# Shaping an antibody Fv against type VI secretion amidase effector 2

The target is type VI secretion amidase effector 2, a bacterial enzyme that attacks cell wall peptidoglycan. The site spans strands and neighbouring loops, where exposed hydrophobic side chains lie among charged ones.

Target sequence: MPYVYANAKALQDTEKVGNHHQCVELIQHYIRVGQASTWQQGAAVFGNKNIEVGTVIATFVNGRYPNHNSGNHAAFFLGQDTGGIWVMDQWKDDIAKPRVSKRYIRKLHNGSVRSDGTYIRMSNNAEAYFIVE

Starting Fv: VH: EVQLVQSGAEVKKPGESLKISCKGSGYDVTDLVIGWVRQMPGKGLEWMGIIQIPDSITRYSPSFQGQVTISADKSITTAYLQWSSLKASDTAMYYCARLGFYGPDKGFHWGQGTLVTVSS VL: DIVMTQTPLSSPVTLGQPASISCRSSQSLDDSDPGGDVYWLQQRPGQPPRLLIYETEFRGSGVPDRFSGSGAGTDFTLKISRVEAEDVGVYYCMQRRSYSVTFGGGTKVEIK

Modelled complex:
Amino acid sequence: MPYVYANAKALQDTEKVGNHHQCVELIQHYIRVGQASTWQQGAAVFGNKNIEVGTVIATFVNGRYPNHNSGNHAAFFLGQDTGGIWVMDQWKDDIAKPRVSKRYIRKLHNGSVRSDGTYIRMSNNAEAYFIVE
Amino acid sequence: EVQLVQSGAEVKKPGESLKISCKGSGYDVTDLVIGWVRQMPGKGLEWMGIIQIPDSITRYSPSFQGQVTISADKSITTAYLQWSSLKASDTAMYYCARLGFYGPDKGFHWGQGTLVTVSS
Amino acid sequence: DIVMTQTPLSSPVTLGQPASISCRSSQSLDDSDPGGDVYWLQQRPGQPPRLLIYETEFRGSGVPDRFSGSGAGTDFTLKISRVEAEDVGVYYCMQRRSYSVTFGGGTKVEIK
Repeated sequence: MPYVYANAKALQDTEKVGNHHQCVELIQHYIRVGQASTWQQGAAVFGNKNIEVGTVIATFVNGRYPNHNSGNHAAFFLGQDTGGIWVMDQWKDDIAKPRVSKRYIRKLHNGSVRSDGTYIRMSNNAEAYFIVE
Repeated sequence: EVQLVQSGAEVKKPGESLKISCKGSGYDVTDLVIGWVRQMPGKGLEWMGIIQIPDSITRYSPSFQGQVTISADKSITTAYLQWSSLKASDTAMYYCARLGFYGPDKGFHWGQGTLVTVSS
Repeated sequence: DIVMTQTPLSSPVTLGQPASISCRSSQSLDDSDPGGDVYWLQQRPGQPPRLLIYETEFRGSGVPDRFSGSGAGTDFTLKISRVEAEDVGVYYCMQRRSYSVTFGGGTKVEIK
């Protein structure tokens, strides 16, 4: 079952949350989703017209949210167009991202998936995002 | 419309202090992030550091840590670059730039530059 | 620190001919954190830098389609399909990742 935080748009310009300001901590602060290690990969986000605003989305590797130091991401879905998706997110240690804020993530011009099935630029690639279930 | 307007050119002597400014307009103050860039005469671009204006949190490039002070006045959406004691080697053009994650285009805008000349 | 090594240092070009500028990073940029980015900047003589390309391949607002960017891993390229007189200037690659920003050394494009 998808997880939906109906007030996701209202988070714009709020202070970052959690002890470490990690992307997952934003999700866990506002909605009960459990540990990221338990998340299951749902439907693809990009091009999917049936996604409710505030739906929890994330990048996945082999159906799982990986425990990596970089490259993986989770956010609230806000909408999309043919060029990319809008999300509400935060992450640690980027002085250019002072607050929880919306961000546009573009669809890449030339294929998003490497020959081994992994996504190019994962966290910055619209096609790398899937619904969290 | 986003704009960054920098203070005017400066002619200084070694040992003098200096504070130059970069005023933003058309920004939401809670999202204003300003970086400073040095360009010595005939040379390339060098990143000096950045400030998140809402909280005055700074990060300096290692080669500029302790050499300059970056600060802000949130009430007038202005970032500053400051020297306590100028050297002739500080002669350069100084740019401010705004970074962000808004919209389909990145919000990446540059000020017009402030020429600083330090000579005896 | 991620080092961006840019070649050539100078690119004299006949009007209407293509130009190609390379930038190599000291480490792969494929697995960038959220908000990681590779840019190309143009600096015309006597002017501040101007954004040409962001996220390796996307043109900034108002940038002519004769400019294109590409790359992956450690190797990134800016191409100008037909150089015009207004394209004279210095071009810089730039990376931004979390709290780190570094520039390439610049490439001067000039008309021969």

All structures and outcomes here come from computation, not from experiment. Numbering is sequential along each chain. Binder residues carry VH or VL, and all others belong to the target.

## The light chain loops and the Ile95 patch

What happens when VH Ile50His, VH Leu99His, VL Gly35Gln and VL Phe58Val arrive together? VH Ile50 rests on Ile95, VH Leu99 has no steady partner, the VL Gly35 backbone hydrogen-bonds to Asn124, and VL Phe58 covers Arg106, Leu108 and His109.

The mutant is predicted to bind much more weakly, so the start remains the incumbent, our best design so far. Both histidines touch Ile95, VL Gln35 trades Asn124 for Trp91, Lys92 and Asp94, and VL Val58 keeps only Arg106. Lost aromatic cover may contribute, though no change is isolated.

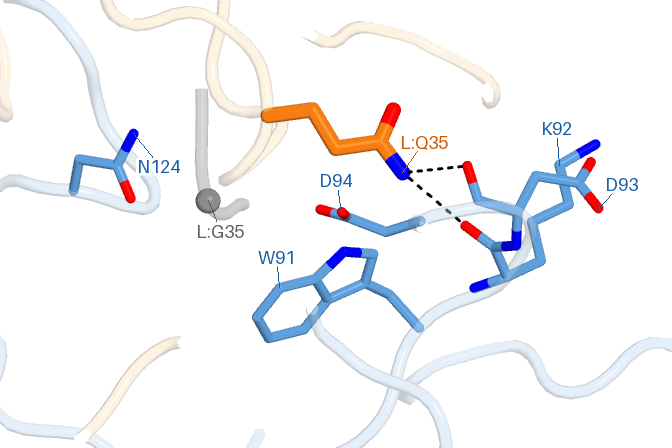
VL Gly35Gln, with the old residue gray, the new one orange, and target Trp91, Lys92, Asp93, Asp94 and Asn124 blue. Throughout, dashed lines are the polar contacts of just the one model drawn; the text follows the consensus of the predictions, so the two can differ.

What does a larger ring, VL Tyr99Trp, do where the CDR-L3 tyrosine leans on Asp93? Predicted affinity is about the same, and the incumbent stays. Tryptophan adds hydrogen bonds to Asp93 and reaches Ile95, but those bonds may merely replace ones made with water.

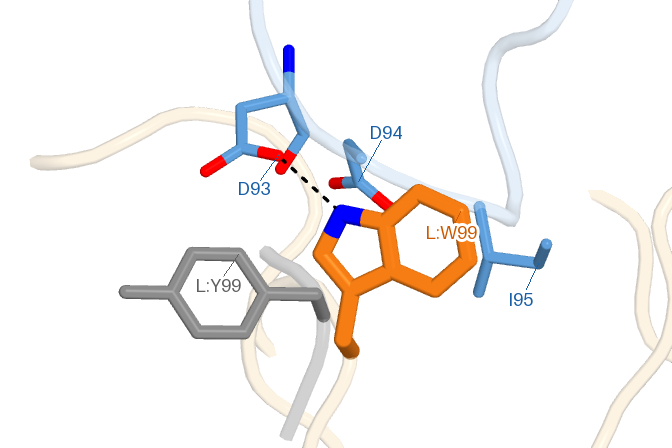
VL Tyr99Trp beside target Asp93, Asp94 and Ile95.

What about VL Gly36Ala, at a CDR-L1 glycine that only grazes Asn124? This mutant is predicted to bind more tightly and becomes the incumbent. Alanine hardly touches Asn124 either, so its own contacts do not explain the gain. Elsewhere, VH Ile57 meets Ile95, and Arg106 gains a salt bridge with VL Glu55 while losing its hydrogen bond with VL Tyr54. Perhaps the methyl group steadies the loop.

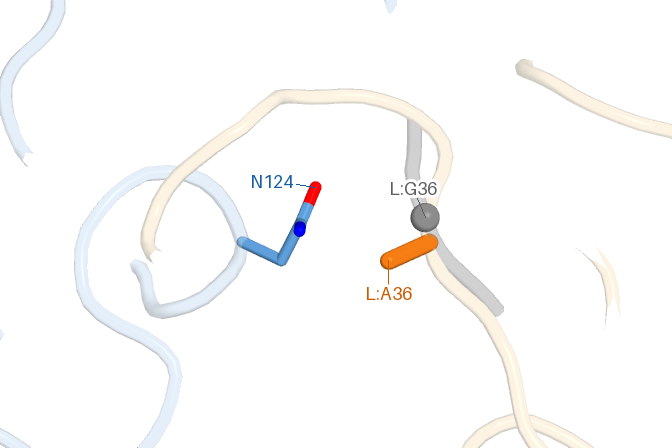
VL Gly36Ala beside target Asn124.

How does VL Tyr99Asn fare, now that the tyrosine lies against both Asp93 and Ile95? Predicted binding scarcely moves, and tyrosine is kept. Asparagine hydrogen-bonds to Asp93 and the Ile95 backbone, while VH Tyr102 loses contact with Trp91, Asp94 and Ala96. With tyrosine, tryptophan and asparagine faring alike, this position seems permissive.

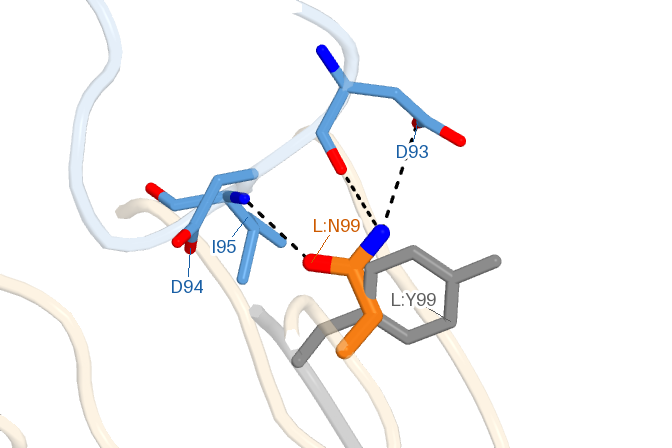
VL Tyr99Asn beside target Asp93, Asp94 and Ile95.

VL Ser32 hydrogen-bonds to the Gly71 backbone and nestles against Met122 and Ser123, so what follows from VL Ser32Ala? By the model, the mutant is about as likely to bind, and the incumbent stands. Alanine retains only an existing backbone hydrogen bond to Ser123, which suggests the hydroxyl adds little overall.

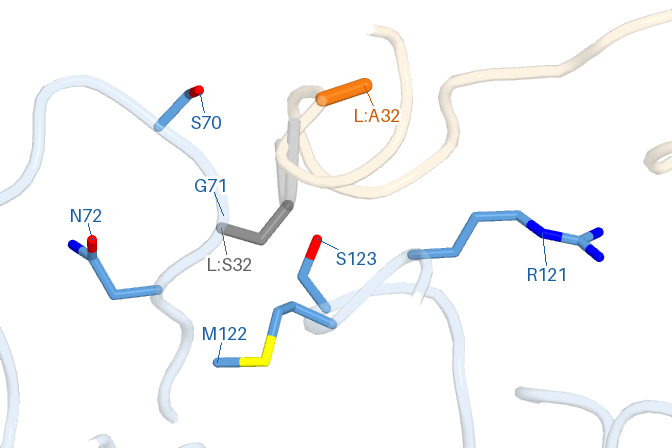
VL Ser32Ala with target Ser70 to Asn72 and Arg121 to Ser123.

## Charge pairs and the packing around them

What comes of combining VL Asp30Tyr, VL Pro34His, VL Phe58Tyr and VL Arg96Phe? The aspartate pairs with Arg114 and the arginine with Asp94. The proline fits against His73, Trp91 and Ser123, and the original phenylalanine spans Arg106, Leu108 and His109.

The model finds this mutant far less likely to bind, and it is dropped. No reliable pose emerges, so its contacts are unknown. Removing salt bridges and crowding the proline's niche are both plausible causes.

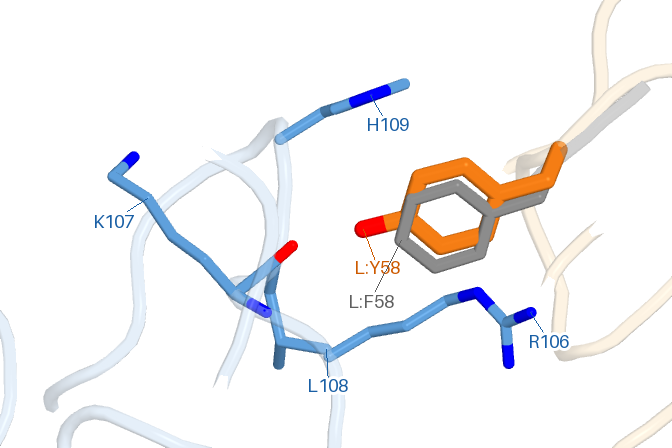
VL Phe58Tyr laid onto the incumbent's pose, with target Arg106, Lys107, Leu108 and His109.

Where do VH Ile50Pro, VH Arg59Lys, VL Gly35Pro and VL Glu57Gln lead? Both original VH residues touch Ile95, and VL Gly35 bonds to Asn124. VL Glu57 lies along Leu108 and His109 and forms a salt bridge with Arg121.

Predicted affinity decreases sharply, leaving the incumbent in place. VL Gln57 keeps its other contacts but loses the salt bridge, and VH Lys59 lets go of Ile95. VH Pro50 still touches Ile95 and VL Pro35 meets Trp91, but VL Pro34 leaves His73 and Ser123. Lost charge and backbone distortion by the new prolines could each contribute.

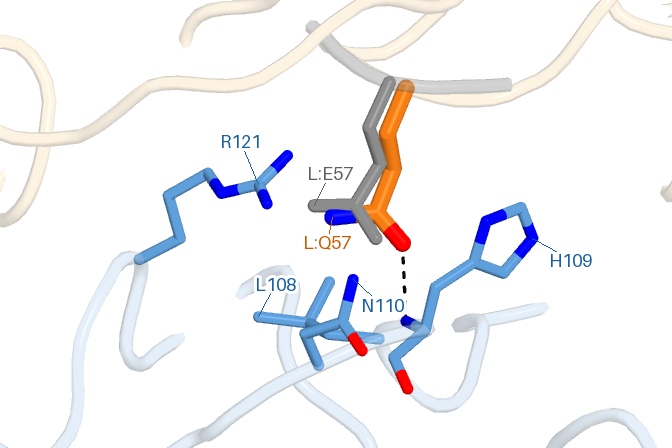
VL Glu57Gln with target Leu108, His109, Asn110 and Arg121.

And what of VH Gln52Phe, VH Arg59Val, VL Glu55Asp and VL Phe58Ala? The two VH positions border Ile95, VL Glu55 pairs with Arg106 and bonds through its backbone to Arg121, and VL Phe58 covers Arg106, Leu108 and His109.

The set is predicted to weaken binding and is not kept. VH Phe52 spreads over Ile95, Pro98 and Arg99, and VL Asp55 preserves the salt bridge. However, VH Val59 only brushes Ile95, and VL Ala58 gives up Leu108 and His109, as valine did. That surface may need a large side chain over it.

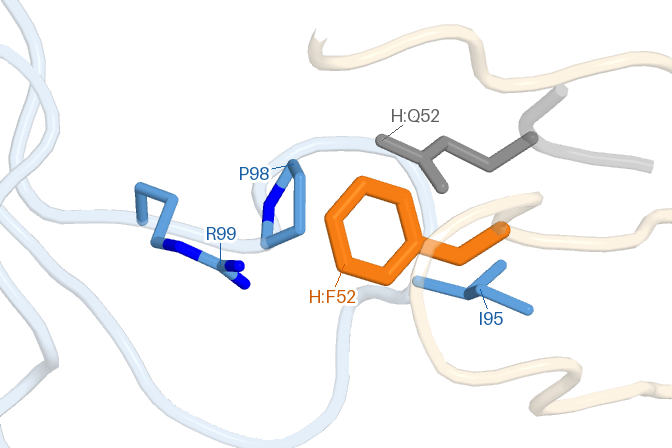
VH Gln52Phe with target Ile95, Pro98 and Arg99.

What would you expect from VL Pro34Val, VL Gly35Tyr, VL Glu57Val and VL Arg96Phe? The proline sits by His73, Trp91 and Ser123, the glycine bonds to Asn124, and the glutamate and arginine pair with Arg121 and Asp94 respectively.

Binding becomes much less likely, by the model, and the incumbent holds. The mutant cannot be placed with confidence, so we can only suspect the missing charges and the added bulk in CDR-L1.

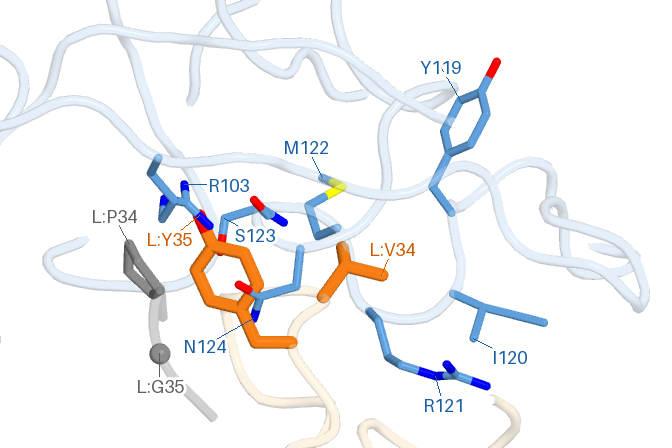
VL Pro34Val and VL Gly35Tyr laid onto the incumbent's pose, with target Arg103 and Tyr119 to Asn124.

How do VH Ile57Met, VL Asp30Trp, VL Ala36Gln and VL Glu57Gln work out together? The isoleucine touches Ile95, the aspartate pairs with Arg114, the alanine skims Asn124, and the glutamate engages Leu108, His109 and Arg121.

They are predicted to weaken binding greatly, and none is retained. VH Met57 and VL Gln36 contact the target much as before. VL Trp30 lies on Ser70, and VL Gln57 keeps only its bond to the His109 backbone. Losing the acidic partners of Arg114 and Arg121 may be the cost, even though VL Asp31 now pairs with Arg121.

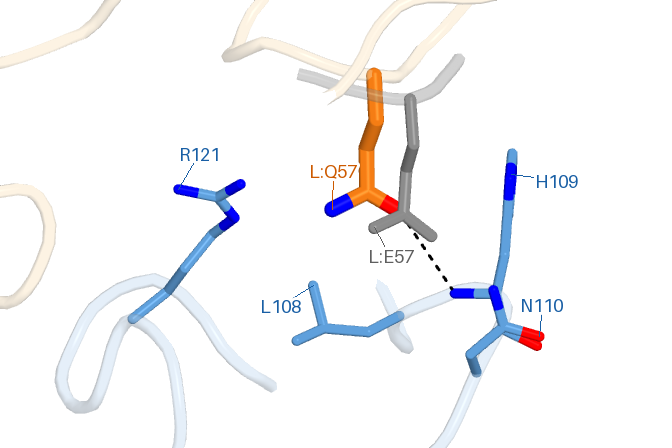
VL Glu57Gln in this combination, with target Leu108, His109, Asn110 and Arg121.

## Beside Arg121 and Arg106

VL Thr56 in CDR-L2 rests against Arg121, so what does VL Thr56Ile do? Predicted affinity stays roughly level, and threonine remains. Isoleucine touches the same arginine, suggesting that either branched side chain serves, with or without a hydroxyl.

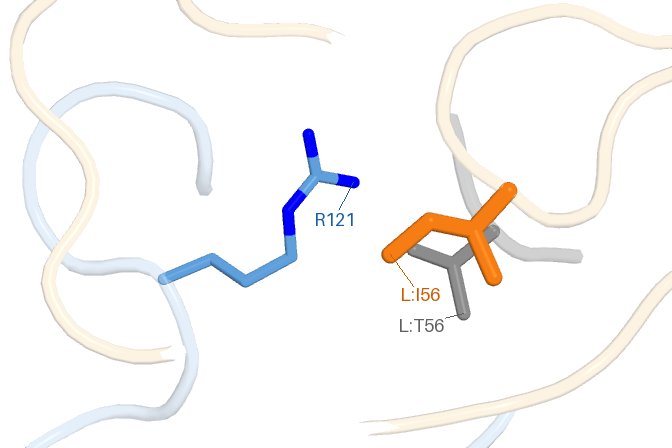
VL Thr56Ile beside target Arg121.

What if VL Tyr54Glu replaces the framework ring that lies on Arg106? The mutant is predicted to bind about as tightly and is not adopted. Glutamate forms a salt bridge with Arg106, apparently an even trade for the ring's packing.

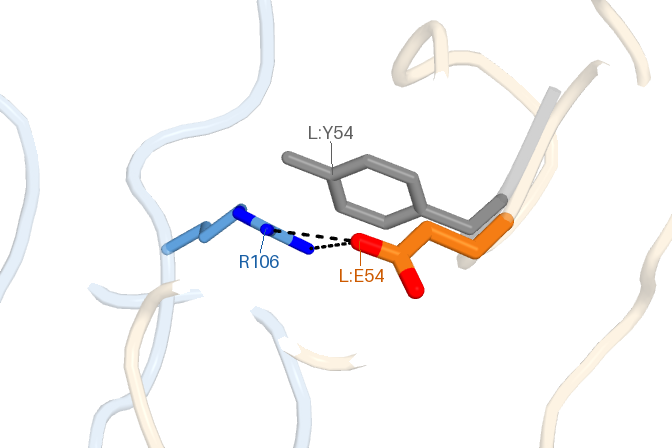
VL Tyr54Glu beside target Arg106.

## CDR-H3 and the Tyr104 strand

What results from VH Tyr102Arg with VL Ser32Met, VL Asp33His and VL Pro34Tyr? VH Tyr102 contacts Trp91, Ala96, Lys97 and Arg103, hydrogen-bonds to Asp94, and pairs backbone to backbone with Tyr104. The three VL residues line Gly71, His73, Trp91 and Met122 to Asn124.

This mutant is far less likely to bind, by the model, and is set aside. There is no dependable pose to explain why. Arginine may fit the tyrosine's partly basic surroundings poorly, or the larger residues may crowd CDR-L1.

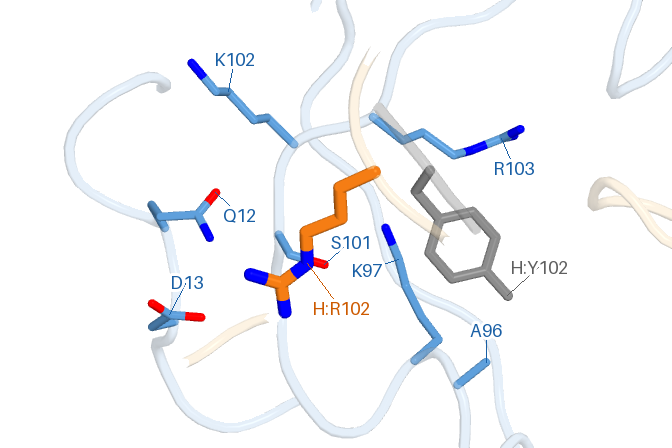
VH Tyr102Arg with target Gln12, Asp13, Ala96, Lys97 and Ser101 to Arg103.

How about VH Asp31Glu, VH Pro104Arg, VL Gly35Ser and VL Asp37Ser? Neither aspartate has a lasting target contact. The proline lies on Trp86 and Tyr104 with a backbone bond to Arg106, and the glycine bonds to Asn124.

Predicted affinity increases, and all four changes enter the incumbent. VH Arg104 preserves the proline's contacts while adding a salt bridge to Asp81 and a hydrogen bond to Tyr104. VL Ser35 leaves Asn124 and just brushes Trp91 and Asp94, while the VL Pro34 backbone takes up Asn124. The arginine, with a long stem for packing and a charged tip, is a likely contributor, but the gain can be credited only to the set.

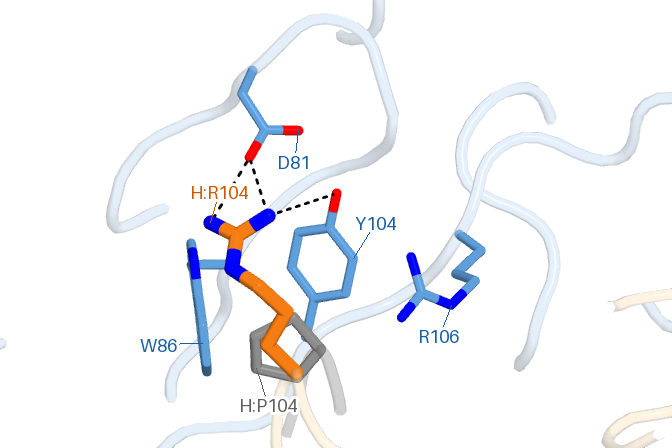
VH Pro104Arg with target Asp81, Trp86, Tyr104 and Arg106.

## The whole interface

The best design carries VL Gly36Ala together with VH Asp31Glu, VH Pro104Arg, VL Gly35Ser and VL Asp37Ser. It is predicted to bind far more tightly than the start, with a confidently modelled interface.

Final Fv: VH: EVQLVQSGAEVKKPGESLKISCKGSGYDVTELVIGWVRQMPGKGLEWMGIIQIPDSITRYSPSFQGQVTISADKSITTAYLQWSSLKASDTAMYYCARLGFYGRDKGFHWGQGTLVTVSS VL: DIVMTQTPLSSPVTLGQPASISCRSSQSLDDSDPSASVYWLQQRPGQPPRLLIYETEFRGSGVPDRFSGSGAGTDFTLKISRVEAEDVGVYYCMQRRSYSVTFGGGTKVEIK

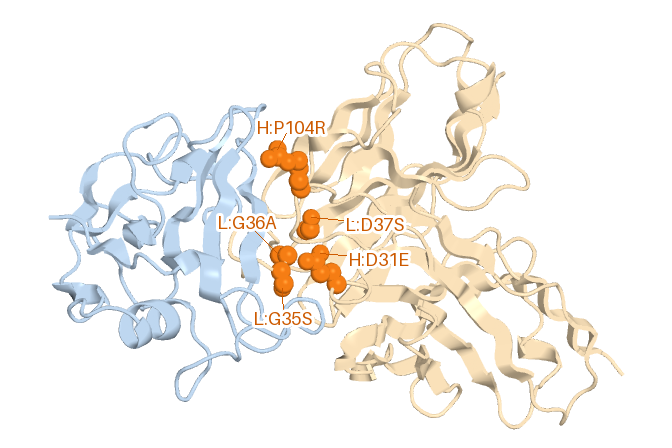
The final complex, with the target pale blue, the binder pale orange and side chains that differ from the start as orange spheres.

So what does this target want? The predictions favor hydrophobic cover for Ile95 from VH Ile50 and VH Ile57, aromatic rings at VH Tyr102 and VL Phe58, and a compact CDR-L1 with VL Pro34, VL Ser35 and VL Ala36. They also favor complementary charges: VL Asp30 facing Arg114, VL Glu57 facing Arg121, VL Arg96 facing Asp94 and VH Arg104 facing Asp81. VL positions 32, 54, 56 and 99 tolerate the single changes tried.

The predictions argue against removing those charges, shrinking VL Phe58, replacing VL Pro34 or VH Tyr102, and putting a bulky residue or proline at VL position 35. These warnings all rest on combined changes, and only VL Gly36Ala has a predicted benefit shown on its own.